Researcher: One residue stands out at this site: a lysine, positively charged, in a neighbourhood rich in tyrosines. It belongs to the target, a SAF domain-containing protein from Lachnospiraceae, and the binder is a nanobody.
Target sequence: MVLADDITKTDEVMDKYLNGYQVTSFAAESFPGGVNGSLRKGDIVNVYALDPATEVLTLMAENVYVADVYDNAGNKVSTPEEIATSFTIYVTDEEVEQINLAVVYGGVQMYLIVE
Starting nanobody sequence: EVQLVESGGGLVQAGESLRLSCAASGSIADVDFVGWYRQPPGKQREGVAAIFRKGITFYAESVKGRFAISKANAKNTVYLQMNSLRPEDTAVYYCKVVDDPKEYWGQGTQVTVSS

Modelled complex:
Amino acid sequence: MVLADDITKTDEVMDKYLNGYQVTSFAAESFPGGVNGSLRKGDIVNVYALDPATEVLTLMAENVYVADVYDNAGNKVSTPEEIATSFTIYVTDEEVEQINLAVVYGGVQMYLIVE
Amino acid sequence: EVQLVESGGGLVQAGESLRLSCAASGSIADVDFVGWYRQPPGKQREGVAAIFRKGITFYAESVKGRFAISKANAKNTVYLQMNSLRPEDTAVYYCKVVDDPKEYWGQGTQVTVSS
Repeated sequence: MVLADDITKTDEVMDKYLNGYQVTSFAAESFPGGVNGSLRKGDIVNVYALDPATEVLTLMAENVYVADVYDNAGNKVSTPEEIATSFTIYVTDEEVEQINLAVVYGGVQMYLIVE
Repeated sequence: EVQLVESGGGLVQAGESLRLSCAASGSIADVDFVGWYRQPPGKQREGVAAIFRKGITFYAESVKGRFAISKANAKNTVYLQMNSLRPEDTAVYYCKVVDDPKEYWGQGTQVTVSS
């Protein structure tokens, strides 16, 4: 976490959506880690992974926009009854590396931001 | 094809307010996000505020508490209410609509804040 006087936190989020983000994808390895398949286009999530060295959930990417979601057969998911297991996400170059680490670490846990 | 037209810019004194409008030629109800961006004289364009598909908003730290973004779907219009304006808010303001994979930009409207 950045220090308590991090007045640029909102700027960092806006930088991603202004200055160039990458579109990438990943799949949740567990039903609970993928918010029980409930994520949908338009959701914003924080992505954590269990760091195997410290055994602590570590924030890997923050304020990640979910641009699309798919089931495990590759079909686009849009209704509440469907189960989303794969996600198209908007991330910075740095966050791509963190997402790759999260996949390698395993124990991915996403938190849906509700406002 | 969506066209965006900004309006509401002008010359104001520090401490005053302006409301910018961005009128879209088509529906913006289901787009991924809408943002306001600005380009100060001699600087790169920077993000100001965004409103996402499900209503979550983000603001650059320099404008948080002073600016408010809103989207009126019935009017296909996005607004930026700018209060307590400062000389450093002087810029050309652009609206952007993202409807993945497409993005649309307006032509910009000049805001000048004199001290």
Numbering runs sequentially along each chain, which makes that lysine the target's Lys41. What meets it in the starting model?

Modeller: The binder's Asp32, in the first CDR loop, forms a salt bridge with Lys41 and a hydrogen bond to the target's Tyr65. Close by, the binder's Phe52 packs on the target's Tyr17, Ile44 and Tyr65. Structures and verdicts alike are a prediction model's reading of the interface; none of it is a laboratory measurement.

Researcher: Take the mutant p.Thr57Asp + p.Val98Pro, with one edit in CDR2 and one in CDR3. How does it compare with the baseline, the starting design?

Modeller: It is predicted to bind more weakly, so the baseline stays. In the baseline, the binder's Thr57 only grazes the target's Glu115, and Val98 lightly touches Tyr21 and Tyr90. The mutant's pose is too uncertain to read new contacts. Placing Asp57 near Glu115 may add repulsion between like charges, but the two edits can't be separated here.

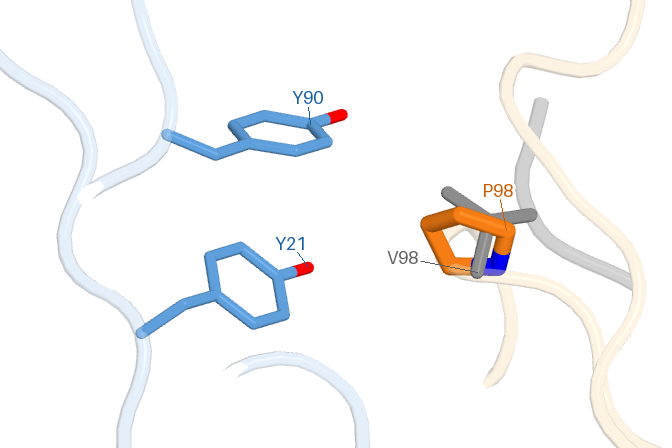
Close-up of p.Val98Pro with the target's Tyr21 and Tyr90; the old side chain is gray, the new one orange and the target's residues blue. Each close-up shows one of several predicted models, with close polar atoms joined by dashes; some don't hold up in repeat predictions, and the text doesn't count them.

Researcher: What about p.Asp32Tyr + p.Ala50Val, which changes the residue facing Lys41 and a small one in CDR2?

Modeller: The calculation strongly disfavors this mutant, and the baseline is unchanged. Asp32 starts with the Lys41 salt bridge and the Tyr65 hydrogen bond, while Ala50 packs on the target's Met14. No reliable arrangement emerges for the replacements. Tyrosine carries no negative charge to pair with Lys41, a plausible reason for the drop, though the pair alone doesn't show which edit is responsible.

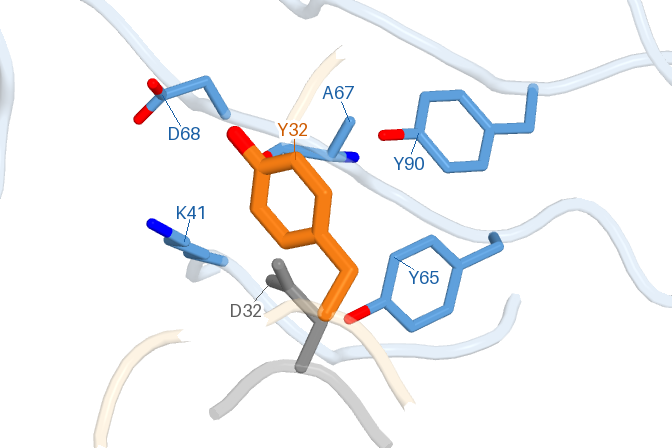
Close-up of p.Asp32Tyr with the target's Lys41, Tyr65 and Tyr90.

Researcher: And p.Asp32Phe + p.Lys96Phe, with the second edit in CDR3?

Modeller: This is a far poorer predicted binder, so it isn't carried forward. Phe32 cannot form the salt bridge that Asp32 makes with Lys41, which probably matters. Lys96 has only a light contact with the target's Tyr17 in the starting model, and its share of the loss is unknown. Again the mutant's interface is not modelled with confidence.

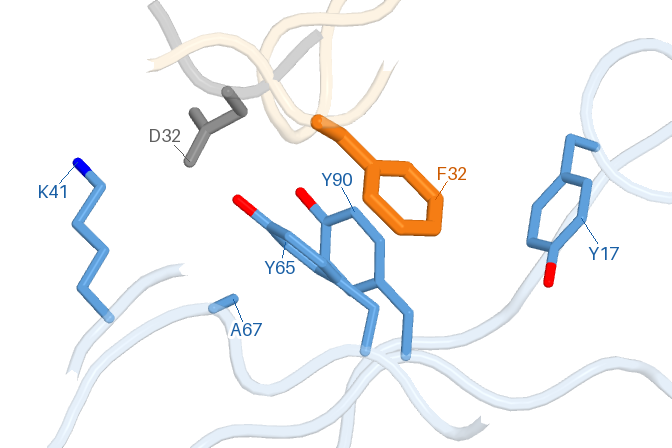
Close-up of p.Asp32Phe with the target's Tyr17, Lys41, Tyr65 and Tyr90.

Researcher: Now a single edit in CDR2, p.Ile56Thr. Does a smaller, more polar side chain suit that spot?

Modeller: It is predicted to be harmful, and the baseline stands. The binder's Ile56 packs on the target's Ile44, Ile113 and Glu115. Threonine offers less greasy surface to Ile44 and Ile113, which may explain the decline, but the model doesn't settle on a pose that would show what Thr56 does instead.

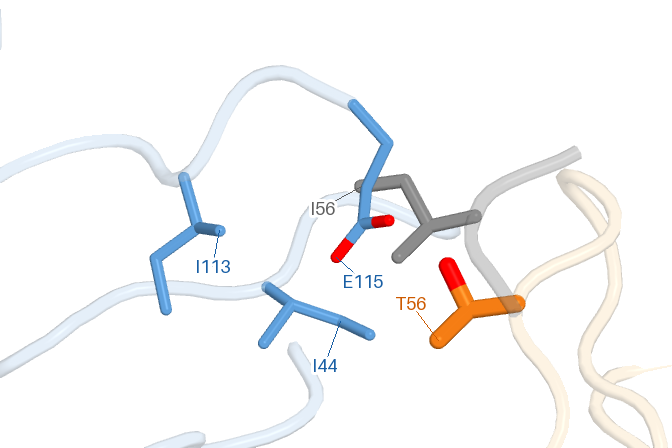
Close-up of p.Ile56Thr with the target's Ile44, Ile113 and Glu115.

Researcher: Next to that stretch is Tyr59. What does p.Tyr59Leu do?

Modeller: It is predicted to be harmless: about level with the baseline, which is kept. The binder's Tyr59 merely brushes the target's Thr10 and Asp11, and Leu59 merely brushes Leu18. Phe33 loses its packing on Tyr17 in this model. With so little contact at position 59 either way, a small effect is unsurprising.

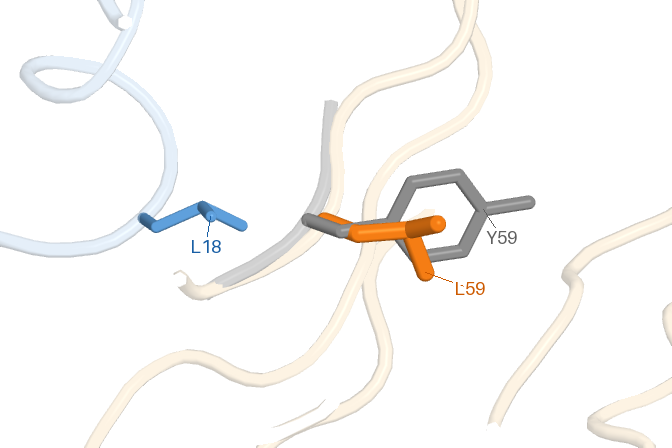
Close-up of p.Tyr59Leu with the target's Leu18.

Researcher: Suppose two side chains are removed altogether: p.Ile56Gly + p.Asp100Gly, in CDR2 and CDR3.

Modeller: The calculation puts this mutant roughly level with the baseline, which remains in place. Asp100 starts with a hydrogen bond to the target's Tyr90 and packs on it; Gly100 still reaches Tyr90 through its own backbone. Gly56 loses the packing of Ile56 and just touches Asp11. The whole pose shifts: Phe33 moves its packing from Tyr17 to Leu18, and Asp32 gains packing on Tyr90. That rearrangement may compensate, so the result doesn't show that either side chain is dispensable in the original pose.

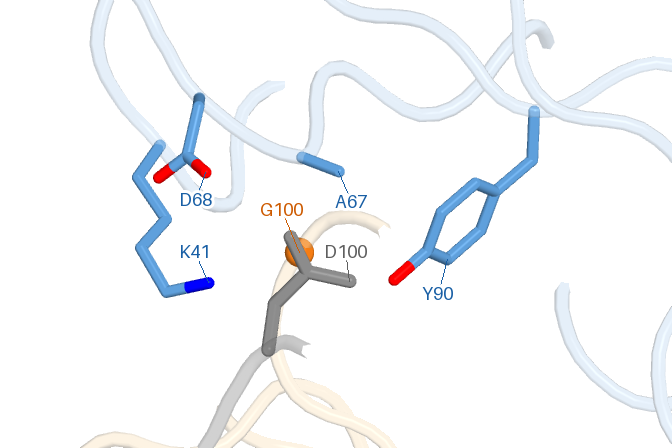
Close-up of p.Asp100Gly with the target's Lys41 and Tyr90.

Researcher: Then try bulk in the same two loops, p.Arg53Trp + p.Asp100Tyr.

Modeller: The modelled interface deteriorates badly, and the baseline holds. The binder's Arg53 packs on Lys41 and Gly42 despite carrying the same charge as Lys41, and Asp100 bonds to Tyr90. The mutant has no dependable pose, so its contacts can't explain the loss. Removing a like charge near Lys41 is at least not enough to rescue this combination.

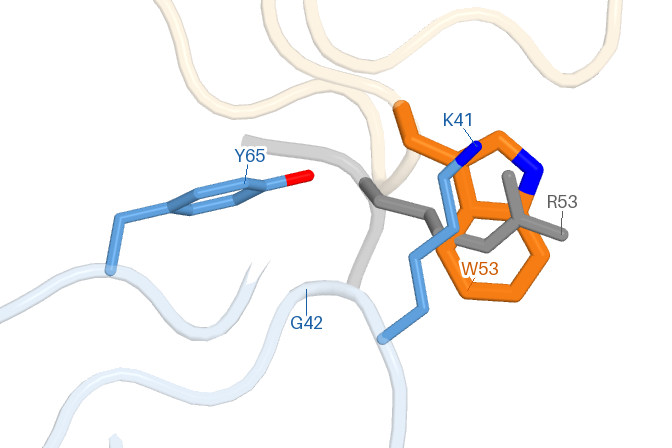
Close-up of p.Arg53Trp with the target's Lys41, Gly42 and Tyr65.

Researcher: What does p.Ala50Val do on its own?

Modeller: It is predicted to bind more tightly, and it becomes part of the new baseline. Val50 packs on the target's Met14, as Ala50 does, but its larger greasy side chain may fill that contact better. The binder's Arg45 gains packing on Leu18, while Phe58 loses Ile44. This also makes p.Asp32Tyr the likely source of harm in the earlier pair.

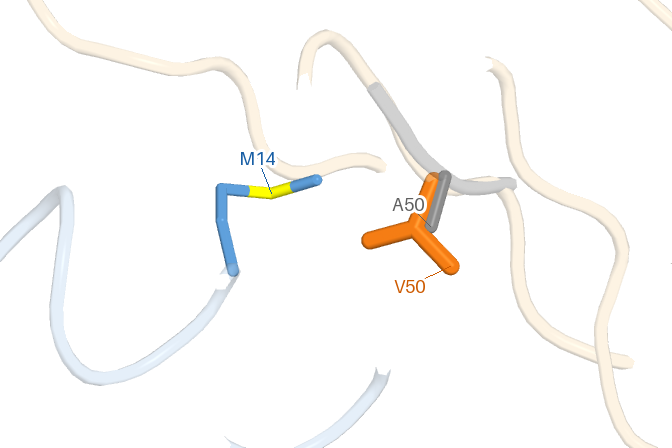
Close-up of p.Ala50Val with the target's Met14.

Researcher: With Val50 in place, consider two CDR3 edits, p.Lys96Tyr + p.Glu103Gln.

Modeller: The modelled interface improves, and both edits join the baseline. Lys96 now bonds to the backbone of the target's Tyr17; Tyr96 keeps that bond and adds packing on Leu18. Glu103 has only a slight contact with Tyr21, whereas Gln103 forms a hydrogen bond to it. Tyrosine's aromatic surface probably suits Leu18, but the gain belongs to the pair.

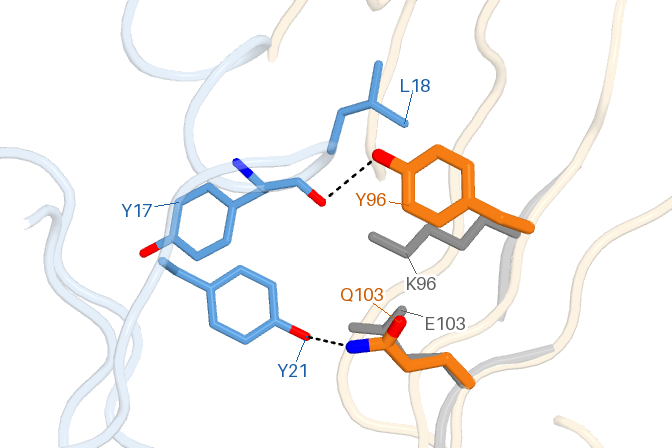
Close-up of p.Lys96Tyr and p.Glu103Gln with the target's Tyr17, Leu18 and Tyr21.

Researcher: Back to the residue facing Lys41, this time alone: p.Asp32Val.

Modeller: It is predicted to bind far more weakly, and the baseline is retained. Val32 still packs on Tyr65, but the salt bridge with Lys41 and the hydrogen bond to Tyr65 are gone. Phe33 also loses its packing on Tyr21 and Tyr90. The likeliest reason is that an uncharged side chain leaves Lys41 without its partner.

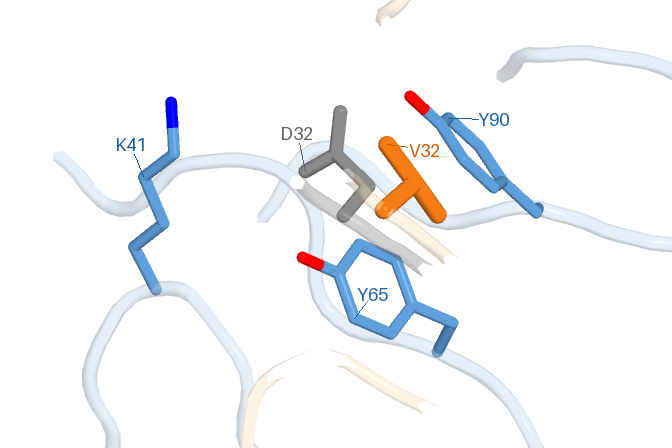
Close-up of p.Asp32Val with the target's Lys41, Tyr65 and Tyr90.

Researcher: Could a longer, flexible side chain do better there? The mutant is p.Asp32Met + p.Val50Met.

Modeller: It is a poorer predicted binder, so neither edit is kept. Met32 packs on four target tyrosines, Tyr17, Tyr21, Tyr65 and Tyr90, yet it has no charge for Lys41. Met50 stays on Met14. The pose shifts, with Gln44 and Arg45 gaining hydrogen bonds to Thr8 while Phe33 loses Tyr21 and Tyr90. Extra greasy contact apparently doesn't make up for the lost salt bridge, although Met50 may contribute to the decline.

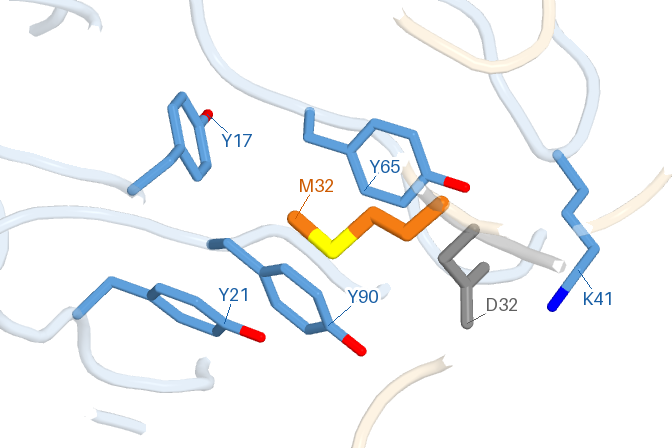
Close-up of p.Asp32Met with the target's Tyr17, Tyr21, Lys41, Tyr65 and Tyr90.

Researcher: How does p.Ile56Pro fare in CDR2?

Modeller: The calculation disfavors it, leaving the baseline as it is. Pro56 keeps the packing on Ile44 and Glu115 but loses Ile113. Elsewhere, Arg45 drops its packing on Leu18 and Tyr96 its bond to the Tyr17 backbone. The smaller greasy contact at position 56 may be part of the reason.

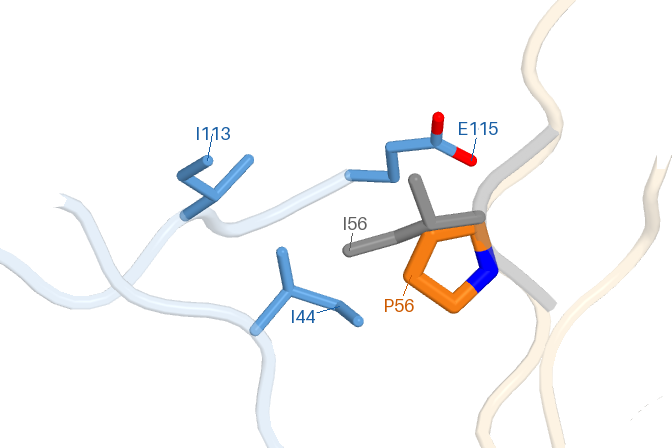
Close-up of p.Ile56Pro with the target's Ile44, Ile113 and Glu115.

Researcher: Arg53 sits near a like charge. Is p.Arg53Pro an improvement?

Modeller: No, it is predicted to be harmful, and Arg53 stays in the baseline. Pro53 retains Gly42 and gains packing on Tyr65, but loses the contact with Lys41. The hydrogen bond to Tyr90 passes from Asp100 to Asp32. These exchanges look nearly even, so the contacts don't really explain the result.

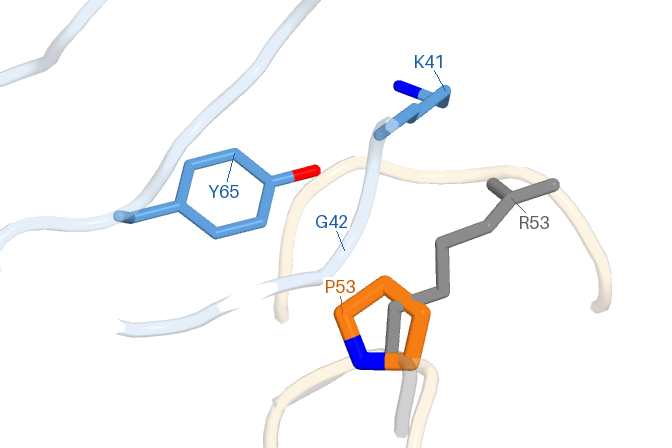
Close-up of p.Arg53Pro with the target's Lys41, Gly42 and Tyr65.

Researcher: In CDR3, what follows from p.Asp100Leu?

Modeller: A far poorer predicted binder follows, and the baseline doesn't change. Leu100 packs on Tyr65 and Tyr90 but loses the hydrogen bond that Asp100 makes to Tyr90. Leucine's side chain can't form such a bond, a likely cost beside a tyrosine hydroxyl. Phe33 also loses Tyr21.

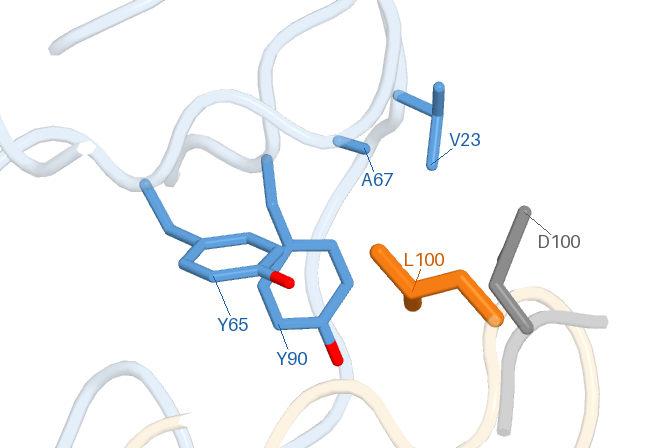
Close-up of p.Asp100Leu with the target's Tyr65 and Tyr90.

Researcher: And p.Phe33Ile in CDR1, greasy for greasy?

Modeller: It is strongly disfavored by the calculation, so Phe33 remains. In the baseline, Phe33 packs on Tyr17, Tyr21 and Tyr90; Ile33 keeps only Tyr17. Tyr37 gains contacts with Met14, but Tyr96 loses Leu18. A smaller side chain without an aromatic ring probably can't cover the same group of tyrosines.

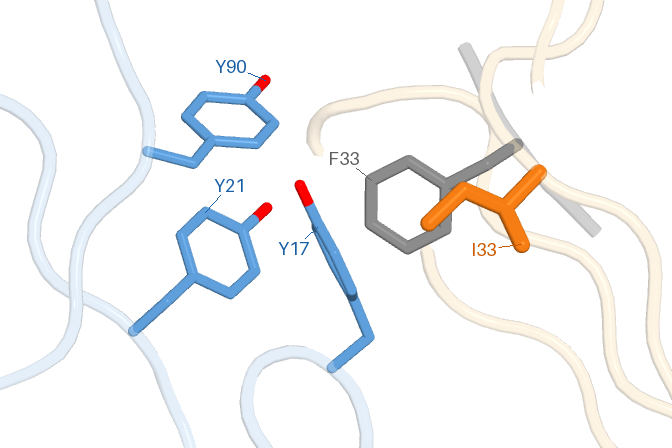
Close-up of p.Phe33Ile with the target's Tyr17, Tyr21 and Tyr90.

Researcher: Consider p.Phe58Ile + p.Gln103Trp, which trims CDR2 and enlarges CDR3.

Modeller: This mutant is predicted to bind more tightly and becomes the baseline. Phe58 packs on Val13 and Asn63, while Ile58 packs on Met14 and Tyr17. Trp103 gives up Gln103's hydrogen bond to Tyr21 but packs on Tyr17, Leu18, Gly20 and Tyr21. Asp100 switches its bond from Tyr90 to Tyr21. Tryptophan's broad aromatic surface may account for much of this, though neither edit is tested alone.

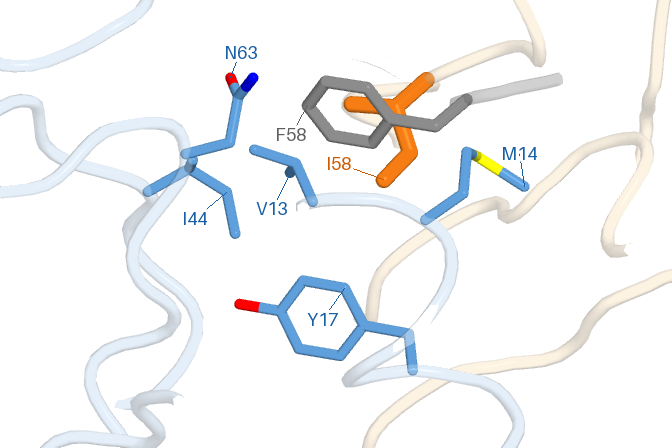
Close-up of p.Phe58Ile with the target's Val13, Met14, Tyr17, Ile44 and Asn63.

Researcher: On that baseline, what about p.Phe52Ile + p.Tyr59Val?

Modeller: It is predicted to bind far more weakly, and the baseline survives. Ile52 keeps Tyr17 and Tyr65 but loses Ile44, and Ile56 loses Ile44 too. Val59 barely contacts Met14, much like Tyr59. The smaller, non-aromatic side chain at 52 is the likelier culprit, but the pair leaves that open.

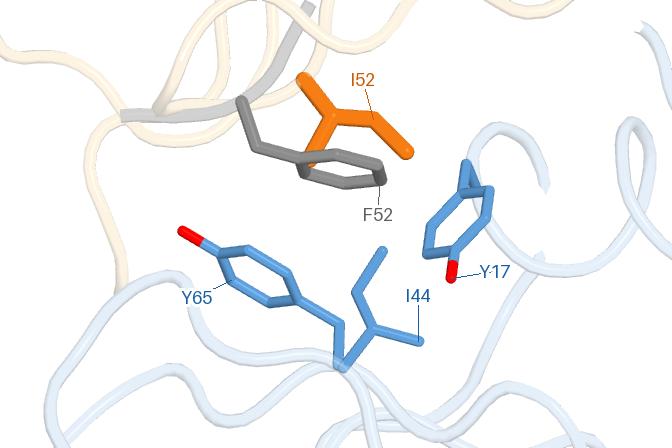
Close-up of p.Phe52Ile with the target's Tyr17, Ile44 and Tyr65.

Researcher: Which design is best overall, and what does this target want from a binder?

Modeller: The best is the baseline carrying p.Ala50Val, p.Lys96Tyr, p.Phe58Ile and p.Glu103Trp, the last reached by way of Gln103. It is predicted to bind far more tightly than the starting design, with a confidently modelled interface.
Final nanobody sequence: EVQLVESGGGLVQAGESLRLSCAASGSIADVDFVGWYRQPPGKQREGVAVIFRKGITIYAESVKGRFAISKANAKNTVYLQMNSLRPEDTAVYYCYVVDDPKWYWGQGTQVTVSS

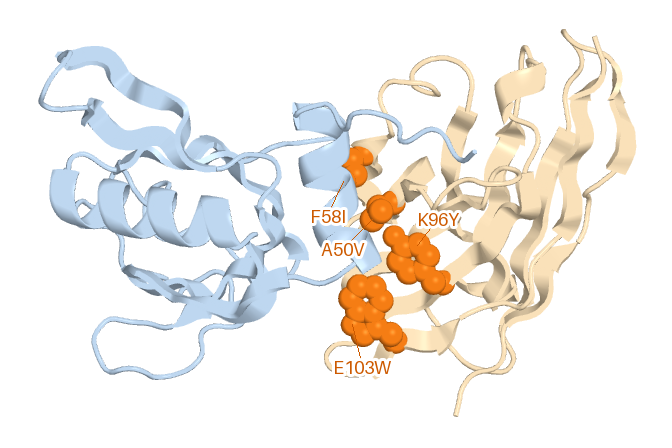
The whole final complex, with the target pale blue, the binder pale orange and the side chains that differ from the start shown as orange spheres.

Researcher: And the lessons by position?

Modeller: The predictions favor a negative charge at binder position 32, facing the target's Lys41. Every uncharged replacement there comes out worse, and valine does so alone. Position 33 favors phenylalanine over isoleucine among Tyr17, Tyr21 and Tyr90. Position 52 probably wants an aromatic ring too, though that evidence comes from a pair.

Around Met14 and Leu18, the predictions favor greasy or aromatic surface: valine at 50, and, from paired edits, isoleucine at 58, tyrosine at 96 and tryptophan at 103. At 56, isoleucine beats threonine and proline; glycine is tolerated only alongside p.Asp100Gly, in a shifted pose. At 100, keep a hydrogen bond to the neighbouring tyrosines: aspartate supplies one, and leucine is best avoided. Arg53 is also worth keeping, for reasons the contacts leave unclear, while position 59 tolerates leucine. Above all, avoid trading the charge at 32 for more greasy contact.